# Designing an antibody Fv against programmed cell death protein 5

This site on programmed cell death protein 5 posed a problem of mixed chemistry. Its helical face set aromatic and aliphatic side chains among amides and basic groups, with loops alongside, so a binder had to cover hydrophobic surface without stranding the polar groups next to it.

Target sequence: NPTFNVCLTFPYREAEIRNTILAQVLDQAARARLSNLALVKPDKAKAVENYLIQMARFGQLAGKVSEQGLIEILEKVSQQTEKKTTVKFNRRKVLDSDEEDDY

Starting Fv: VH: QVQLVQSGAEMKKPGASVKVSCKASGYTFIDYHIHWVRQAPGQGLEWMGWIEPLLGDTNYAQKFQDWVTMTRDTSINTAYMELRLRSDDTAVYYCARDQMESLTPSLADWGQGTLVTVSS VL: DIQMTQSPSFLSASVGDRVTITCRASQGISNYLAWYQQKPGKAPKLLIYAADNLERGVPSRFGGSGSGTEFTLTISSLQPEDFATYYCQQTYTAPYTFGPGTKVEIK

Backbone model:
């Protein structure tokens, strides 16, 4: 059951479709935060954008995601990335890279 | 370029479980849902569910809710479908990637299928 | 659950014929409909998405139309390689049900 109706009368370019969906699923504060994240960690921002777009397409969002809701999603993503990074560095570590420290 | 390569055929008895793998290549694995669809011999296609690989969220058809578990391992770009088998679960099991070129979901890329045979 | 039906279940036609396959949904699904072609022993192949959009690489003789509850797949000039079973699928709400299929044989 799609929760968000987007009126598209012909195929959009991928970027236009993405921006239209993101504008409908994020409140202003969340959108601003995600835009700022994209300047610093574009890969993480893109992954979260794709997640939100897909959740909207499959009717999994009850309403607009608030800034706090976005923060919670970003924390879950960081926890998964941190686990992968920690496993990679276990062999011999003097260098410490903190890629989960953002926003 | 997109490829979904599934594990080989399985022969099982009722009450056993099967875990079918689907290894993805040619795209960014975490960006797209993976759907599972089955087809009993001589029958049509039956949608089972999807997994979202970034966070591991799933959505199962109610029929399979207590019988299927879909997981993934993002370190090897692989999705899994595990099913506790009943005698009528003989089918070819497909994984398929949803595309993002439209608002409407559709399954653009498919694995080759895995035959699971359940016999007493 | 949304039931999908297709007609005809089976057809036989000559090369060059225009073929039309109908798909019906038990409730309105807007344009959330995809069409697939499946040849024996092969995975399905996406032909049409969003009711009337041709997937990349699919020959222009294939076309889709419809909205709401009634949809059609048309093959404007049937070719020998079009021997296959054709399925519609609604993607409006889970479970994303398929139609029962239409088997097309070429004389």
């Amino acid at each position: 059951n799609p929760t968000f109706n987007v009126c598209l009368t012909f195929p959009y370019r991928e970027a236009e479709i993405r921006n239209t969906i993101l504008a409908q699923v994020l409140d202003q504060a969340a959108r601003a935060r995600l835009s700022n994240l994209a300047l610093v960690k574009p890969d993480k921002a893109k992954a979260v954008e794709n997640y939100l777009i897909q959740m909207a397409r499959f009717g999994q969002l009850a309403g607009k995601v608030s800034e706090q809701g976005l923060i919670e999603i970003l924390e879950k993503v960081s926890q998964q990335t941190e686990k992968k990074t920690t496993v990679k560095f276990n062999r011999r570590k003097v260098l410490d890279s903190d890629e989960e420290d953002d926003y | 370029q997109v490829q979904l390569v599934q594990s080989g055929a399985e022969m099982k008895k009722p009450g056993a479980s099967v875990k079918v793998s689907c290894k993805a290549s040619g795209y960014t694995f975490i960006d797209y849902h993976i759907h599972w669809v089955r087809q009993a011999p001589g029958q049509g296609l039956e949608w089972m569910g999807w997994i979202e690989p970034l966070l591991g969220d799933t959505n199962y058809a109610q029929k399979f809710q207590d019988w299927v578990t879909m997981t993934r391992d993002t370190s090897i770009n692989t999705a899994y479908m595990e099913l506790r088998l009943r005698s009528d679960d003989t089918a070819v099991y497909y994984c398929a990637r949803d595309q993002m070129e439209s608002l409407t979901p559709s399954l653009a890329d498919w694995g080759q299928g895995t035959l699971v045979t359940v016999s007493s | 659950d949304i039931q999908m039906t297709q007609s005809p279940s089976f057809l036989s036609a000559s090369v060059g014929d225009r073929v039309t396959i109908t798909c019906r949904a038990s409730q309105g699904i807007s344009n959330y409909l995809a069409w697939y072609q499946q040849k024996p022993g092969k995975a399905p192949k996406l032909l049409i998405y969003a009711a009337d959009n041709l997937e990349r690489g699919v020959p222009s003789r294939f076309g889709g139309s419809g909205s709401g509850t009634e949809f059609t797949l048309t093959i404007s000039s049937l070719q020998p390689e079009d021997f296959a079973t054709y399925y519609c699928q609604q993607t409006y709400t889970a479970p994303y049900t398929f139609g029962p299929g239409t088997k097309v044989e070429i004389k």

All structures were computed, and each effect came from comparing predicted interfaces, with nothing measured. Binder residues carry H: for the heavy chain or L: for the light, numbered sequentially along each chain; target residues have no prefix. Each mutant was compared with its parent, the best design up to that point.

## H:D31->S

The H:D31->S mutant looked like a far worse binder than the parent in the prediction. In CDR-H1, the aspartate had hydrogen-bonded to N50 and rested against it. Serine, shorter and neutral, may have been a poor substitute, but the mutant gave no reliable pose to confirm that. The swap was dropped.

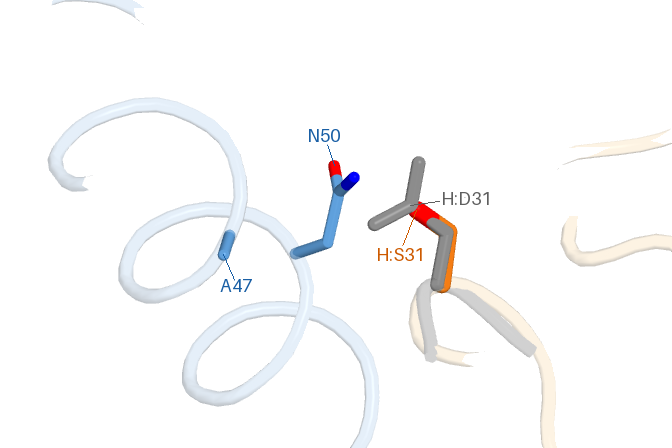
H:D31->S near A47 and N50, laid onto the parent's pose, with the old side chain gray, the new one orange and target residues blue. Throughout, dashed lines are the polar contacts of just the one model drawn; only those that persist from model to model count as bonds in the text.

## H:L103->Y and L:A94->Y

My read on H:L103->Y with L:A94->Y was a probable gain in predicted affinity. The CDR-H3 leucine had lain against V6, L8 and I21. Tyrosine contacted F4, I21 and R57, kept the backbone hydrogen bond to R57 and added one to the backbone of A56. In CDR-L3, where alanine had made no lasting contact, L:Y94 hydrogen-bonded to the backbone of F58.

Elsewhere, the H:D31 backbone gained a bond to Q54, while H:W50 lost M55 and H:T104 lost its backbone bond to R57. Both tyrosines plausibly helped by reaching main-chain polar groups, though their shares could not be separated. Both were carried forward.

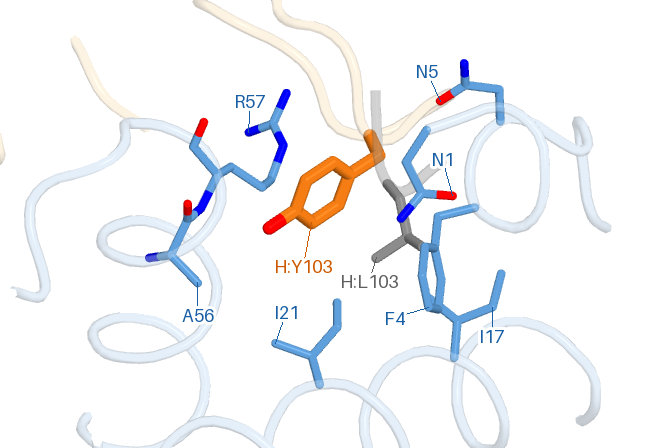
H:L103->Y with N1, F4, N5, I17, I21, A56 and R57.

## H:D98->F and L:Y32->L

Modelled target engagement fell sharply with H:D98->F and L:Y32->L. H:D98, in CDR-H3, had formed a salt bridge with R57 and leaned on F58, whereas L:Y32 in CDR-L1 had no persistent contact in this parent. No dependable pose emerged. Removing the arginine's counter-charge was the likelier cause, but it was not tested alone. Neither swap was kept.

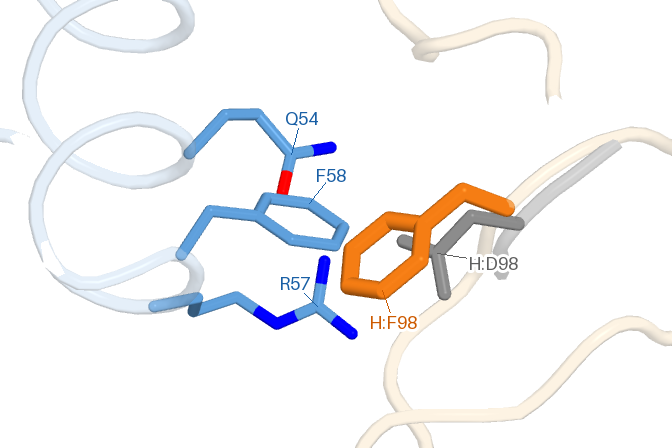
H:D98->F laid onto the parent's pose, beside Q54, R57 and F58.

## H:S102->A

Predicted binding after H:S102->A was much worse than the parent's. This CDR-H3 serine had only grazed R57, and the mutant could not be placed with confidence. So slight a contact did not explain the loss; perhaps the hydroxyl helped shape the loop. Serine stayed.

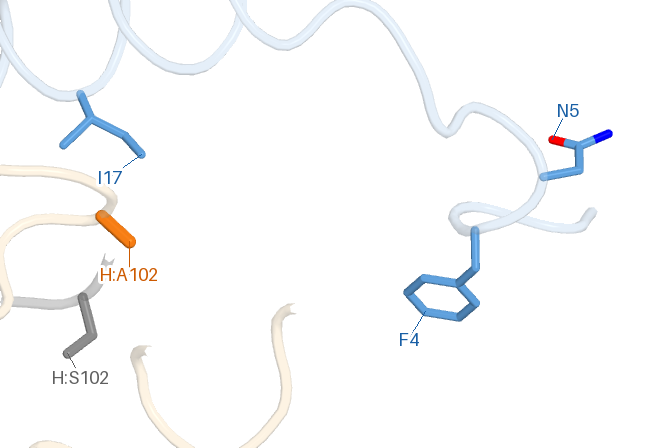
H:S102->A with F4, N5 and I17.

## H:Q99->N

Versus the parent, H:Q99->N was predicted to be the stronger binder. Both amides left this CDR-H3 position bonded to R57 through its backbone, so the contacts did not account for the gain. The shorter side chain may have suited the loop's conformation. This mutant became the parent.

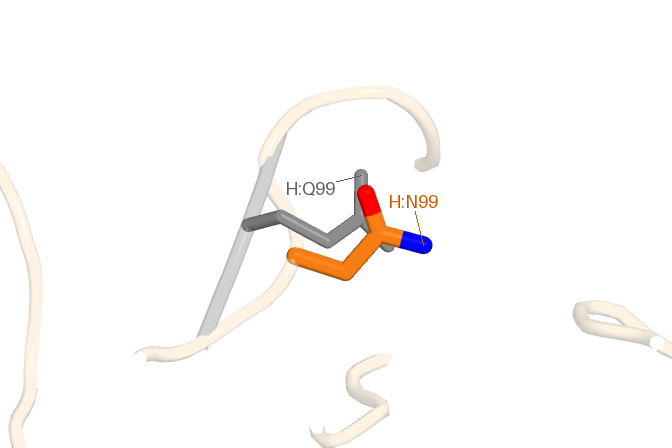
H:Q99->N, with the old binder laid onto the new pose and no target residue close enough to draw.

## H:S102->T and L:Y96->V

The mutant with H:S102->T and L:Y96->V looked like a much poorer binder in the model. Threonine kept the backbone bond to R57 that serine made in this parent, but valine lost the CDR-L3 tyrosine's contact with F58. L:Y32 also let go of P2. New contacts, H:D98 with Q54 and L:Y94 with F58, did not compensate. Either the missing ring or the branched threonine could have been responsible, and both swaps were discarded.

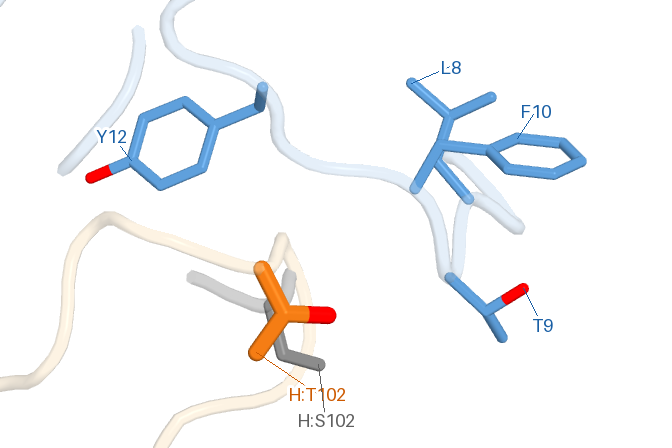
H:S102->T with L8, T9, F10 and Y12.

## H:D31->L and L:Y32->D

I read H:D31->L with L:Y32->D as a large loss in predicted affinity. The Fv took a different pose. Leucine gave up the aspartate's bonds to N50 and Q54 and settled against A47, V48, Y51 and V77, while L:D32 traded the tyrosine's contact with P2 for a salt bridge to R57. These sensible-looking pairings apparently could not replace the original arrangement. The parent stood.

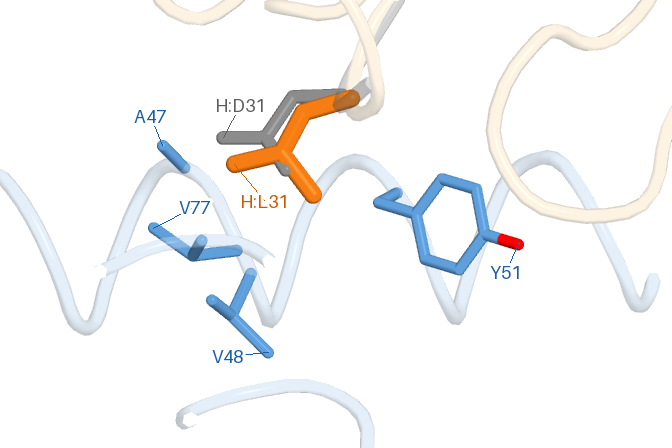
H:D31->L with A47, V48, Y51 and V77, the old binder laid onto the new pose.

## H:D31->Y and H:S102->K

Computed engagement was greatly reduced by H:D31->Y with H:S102->K. Tyrosine lay against K46, A47 and N50 without the aspartate's hydrogen bonds, and lysine retained the backbone bond to R57. The pose shifted, and both L:Y32 and L:Y92 lost P2. Bulk at H:31 or a positive charge near R57 might have caused this. Neither swap went forward.

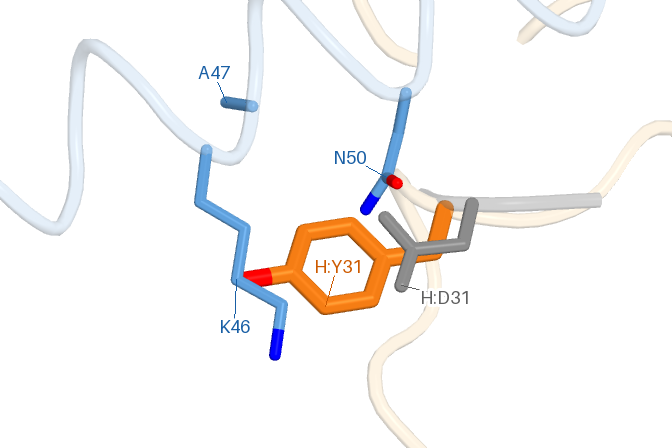
H:D31->Y with K46, A47 and N50.

## H:T104->V

Predicted binding after H:T104->V was on par with the parent's. Both similarly shaped side chains only brushed L8 and R57 from CDR-H3, although H:L54 lost its contact with V77. The hydroxyl seemed to contribute little, but with no gain, threonine was retained.

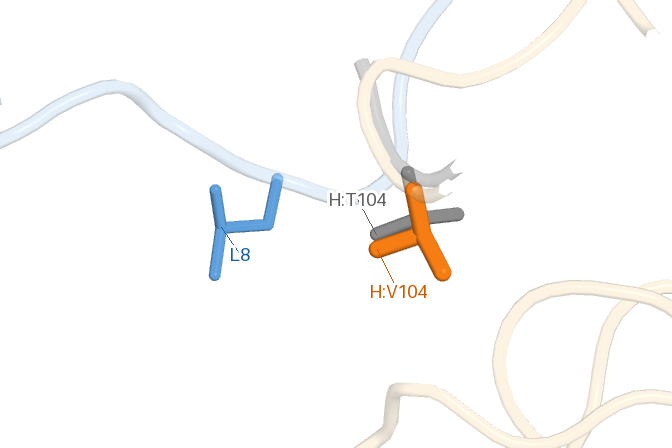
H:T104->V beside L8.

## H:P105->L

Against the parent, H:P105->L was predicted to bind far more weakly. Leucine still touched F58, but the pose shifted: H:D98 lost F58, and the backbone bonds from H:D31 to Q54 and H:N99 to R57 disappeared. H:M100 gained N50 and H:T104 regained its backbone bond to R57. Proline's rigid ring had probably held CDR-H3 in register, and it remained.

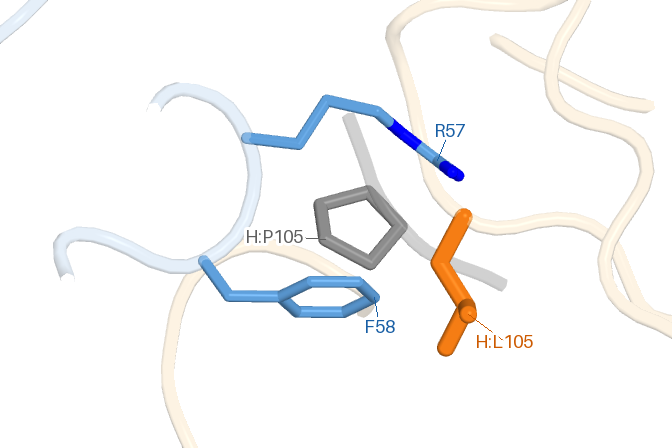
H:P105->L with R57 and F58.

## H:L54->V and H:N59->S

The CDR-H2 mutant H:L54->V with H:N59->S looked like a worse predicted binder. Valine kept Y51 and V77 but no longer reached A47, and serine lost the asparagine's faint contact with Q60. Contacts from H:H33 to Q54, H:E52 to Y51 and H:L55 to V77 also lapsed. Shortening the side chains seemed to loosen the fit against the helices, so the pair was set aside.

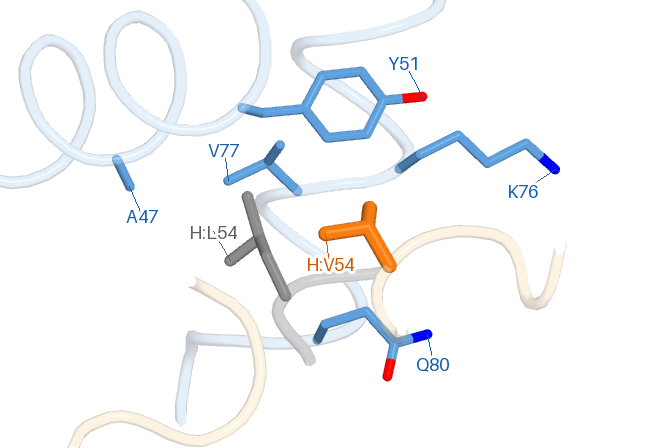
H:L54->V with A47, Y51, K76, V77 and Q80.

## H:Y32->H and H:H33->I

My reading of H:Y32->H with H:H33->I was a likely rise in modelled affinity. The contacts of these CDR-H1 positions were unchanged, with H:32 skimming Q54 and H:33 resting on Q54 and F58. Nonpolar isoleucine may have suited the F58 ring better than histidine, but neither swap was isolated. Both entered the parent.

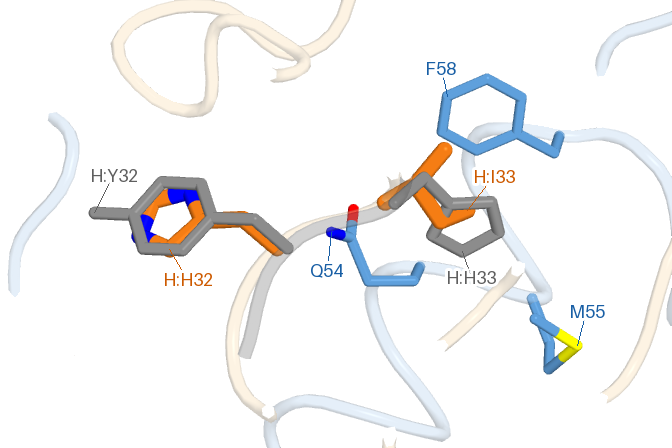
H:H33->I and H:Y32->H with Q54, M55 and F58.

## H:W50->T and L:A50->M

Predicted engagement dropped steeply with H:W50->T and L:A50->M, and no trustworthy pose was found. The CDR-H2 tryptophan had covered F58 and Q60, while the CDR-L2 alanine had scarcely reached L8. Threonine presumably left much of that surface bare, although methionine could also have crowded the interface. Both were rejected.

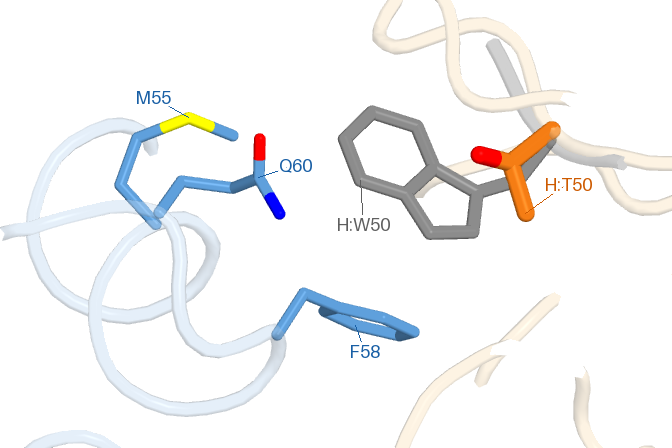
H:W50->T laid onto the parent's pose, with M55, F58 and Q60.

## H:I30->T

Modelled binding after H:I30->T matched the parent's. The CDR-H1 isoleucine's marginal contact with A47 vanished, as did that of L:Y92 with P2. Position H:30 appeared too peripheral for this change in polarity to matter, and the parent was kept.

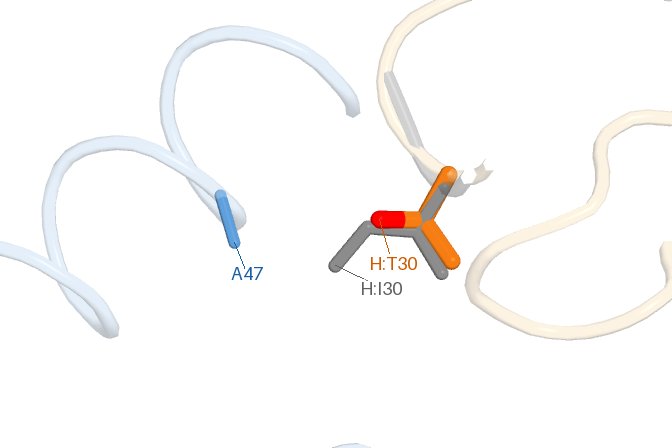
H:I30->T beside A47.

## H:Y103->I

Versus the parent, H:Y103->I was expected to be the weaker binder. Tyrosine had by then spanned V6, L8, I21 and R57 and bonded to the A56 backbone. Isoleucine preserved only the main-chain bond to R57. This single swap suggested that the tyrosine's reach, its hydroxyl or both mattered, and it was not adopted.

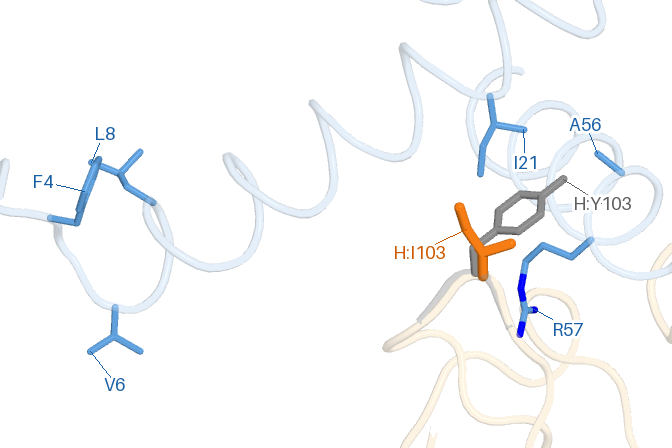
H:Y103->I with F4, V6, L8, I21, A56 and R57.

## H:L55->I and H:Y103->L

The mutant with H:L55->I and H:Y103->L looked like a poorer binder in the prediction. In CDR-H2, isoleucine held Y51 and K76 but lost V77. H:L103 contacted F4, L8, I17 and R57 and kept its backbone bond, yet lacked the tyrosine's bond to A56. L:Y92 lost P2. The result fitted a preference for tyrosine at H:103, though H:I55 may have shared the cost. Neither swap was kept.

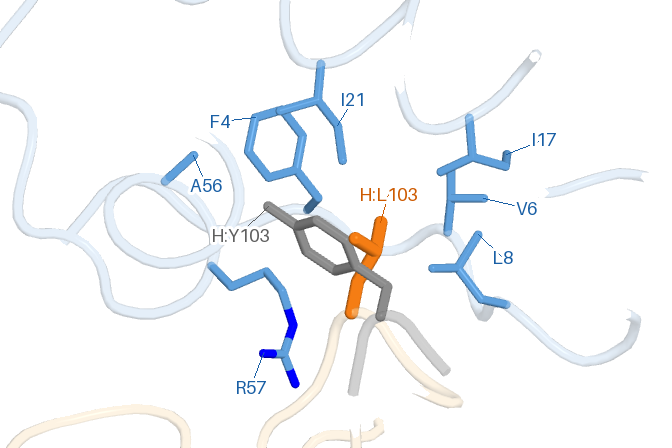
H:Y103->L with F4, V6, L8, I17, I21, A56 and R57.

## The resulting design

The best design carried H:Y32->H, H:H33->I, H:Q99->N, H:L103->Y and L:A94->Y. It was predicted to bind far better than the start, with a confidently modelled interface.

Final Fv: VH: QVQLVQSGAEMKKPGASVKVSCKASGYTFIDHIIHWVRQAPGQGLEWMGWIEPLLGDTNYAQKFQDWVTMTRDTSINTAYMELRLRSDDTAVYYCARDNMESYTPSLADWGQGTLVTVSS VL: DIQMTQSPSFLSASVGDRVTITCRASQGISNYLAWYQQKPGKAPKLLIYAADNLERGVPSRFGGSGSGTEFTLTISSLQPEDFATYYCQQTYTYPYTFGPGTKVEIK

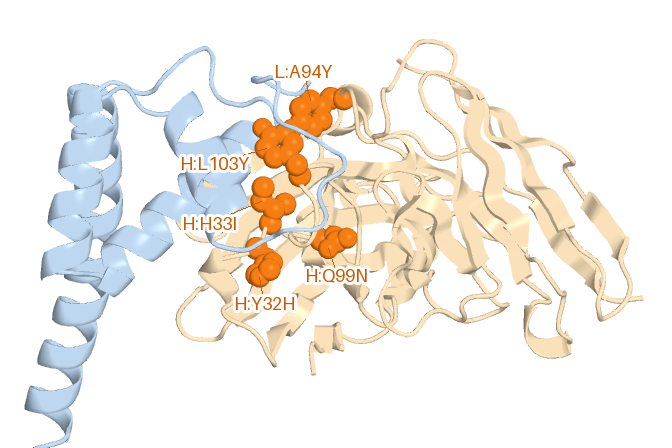
The final complex, with the target pale blue, the binder pale orange and side chains that differ from the start as orange spheres.

## What the target wanted

The predictions favored an interface centered on R57 and F58. R57 took an acidic partner, H:D98, and backbone bonds from H:N99, H:S102 and H:Y103. F58 was surrounded by rings and nonpolar side chains at H:I33, H:H35, H:W50, H:P105 and L:Y96. Tyrosines at H:103 and L:94 reached the target's backbone, the former also covering the hydrophobic patch of V6, L8 and I21. Aspartate at H:31 suited N50, and leucines at H:54 and H:55 suited the surface around Y51 and V77.

The predictions argued against replacing H:D31, H:S102 or H:P105, or putting isoleucine at H:103, each of which cost predicted affinity as a single swap. With less certainty, since the swaps came in pairs, they disfavored removing the H:D98 charge, shrinking H:W50 or L:Y96, and placing beta-branched residues at H:54 or H:55. H:30 and H:104 tolerated the swaps tried, without benefit.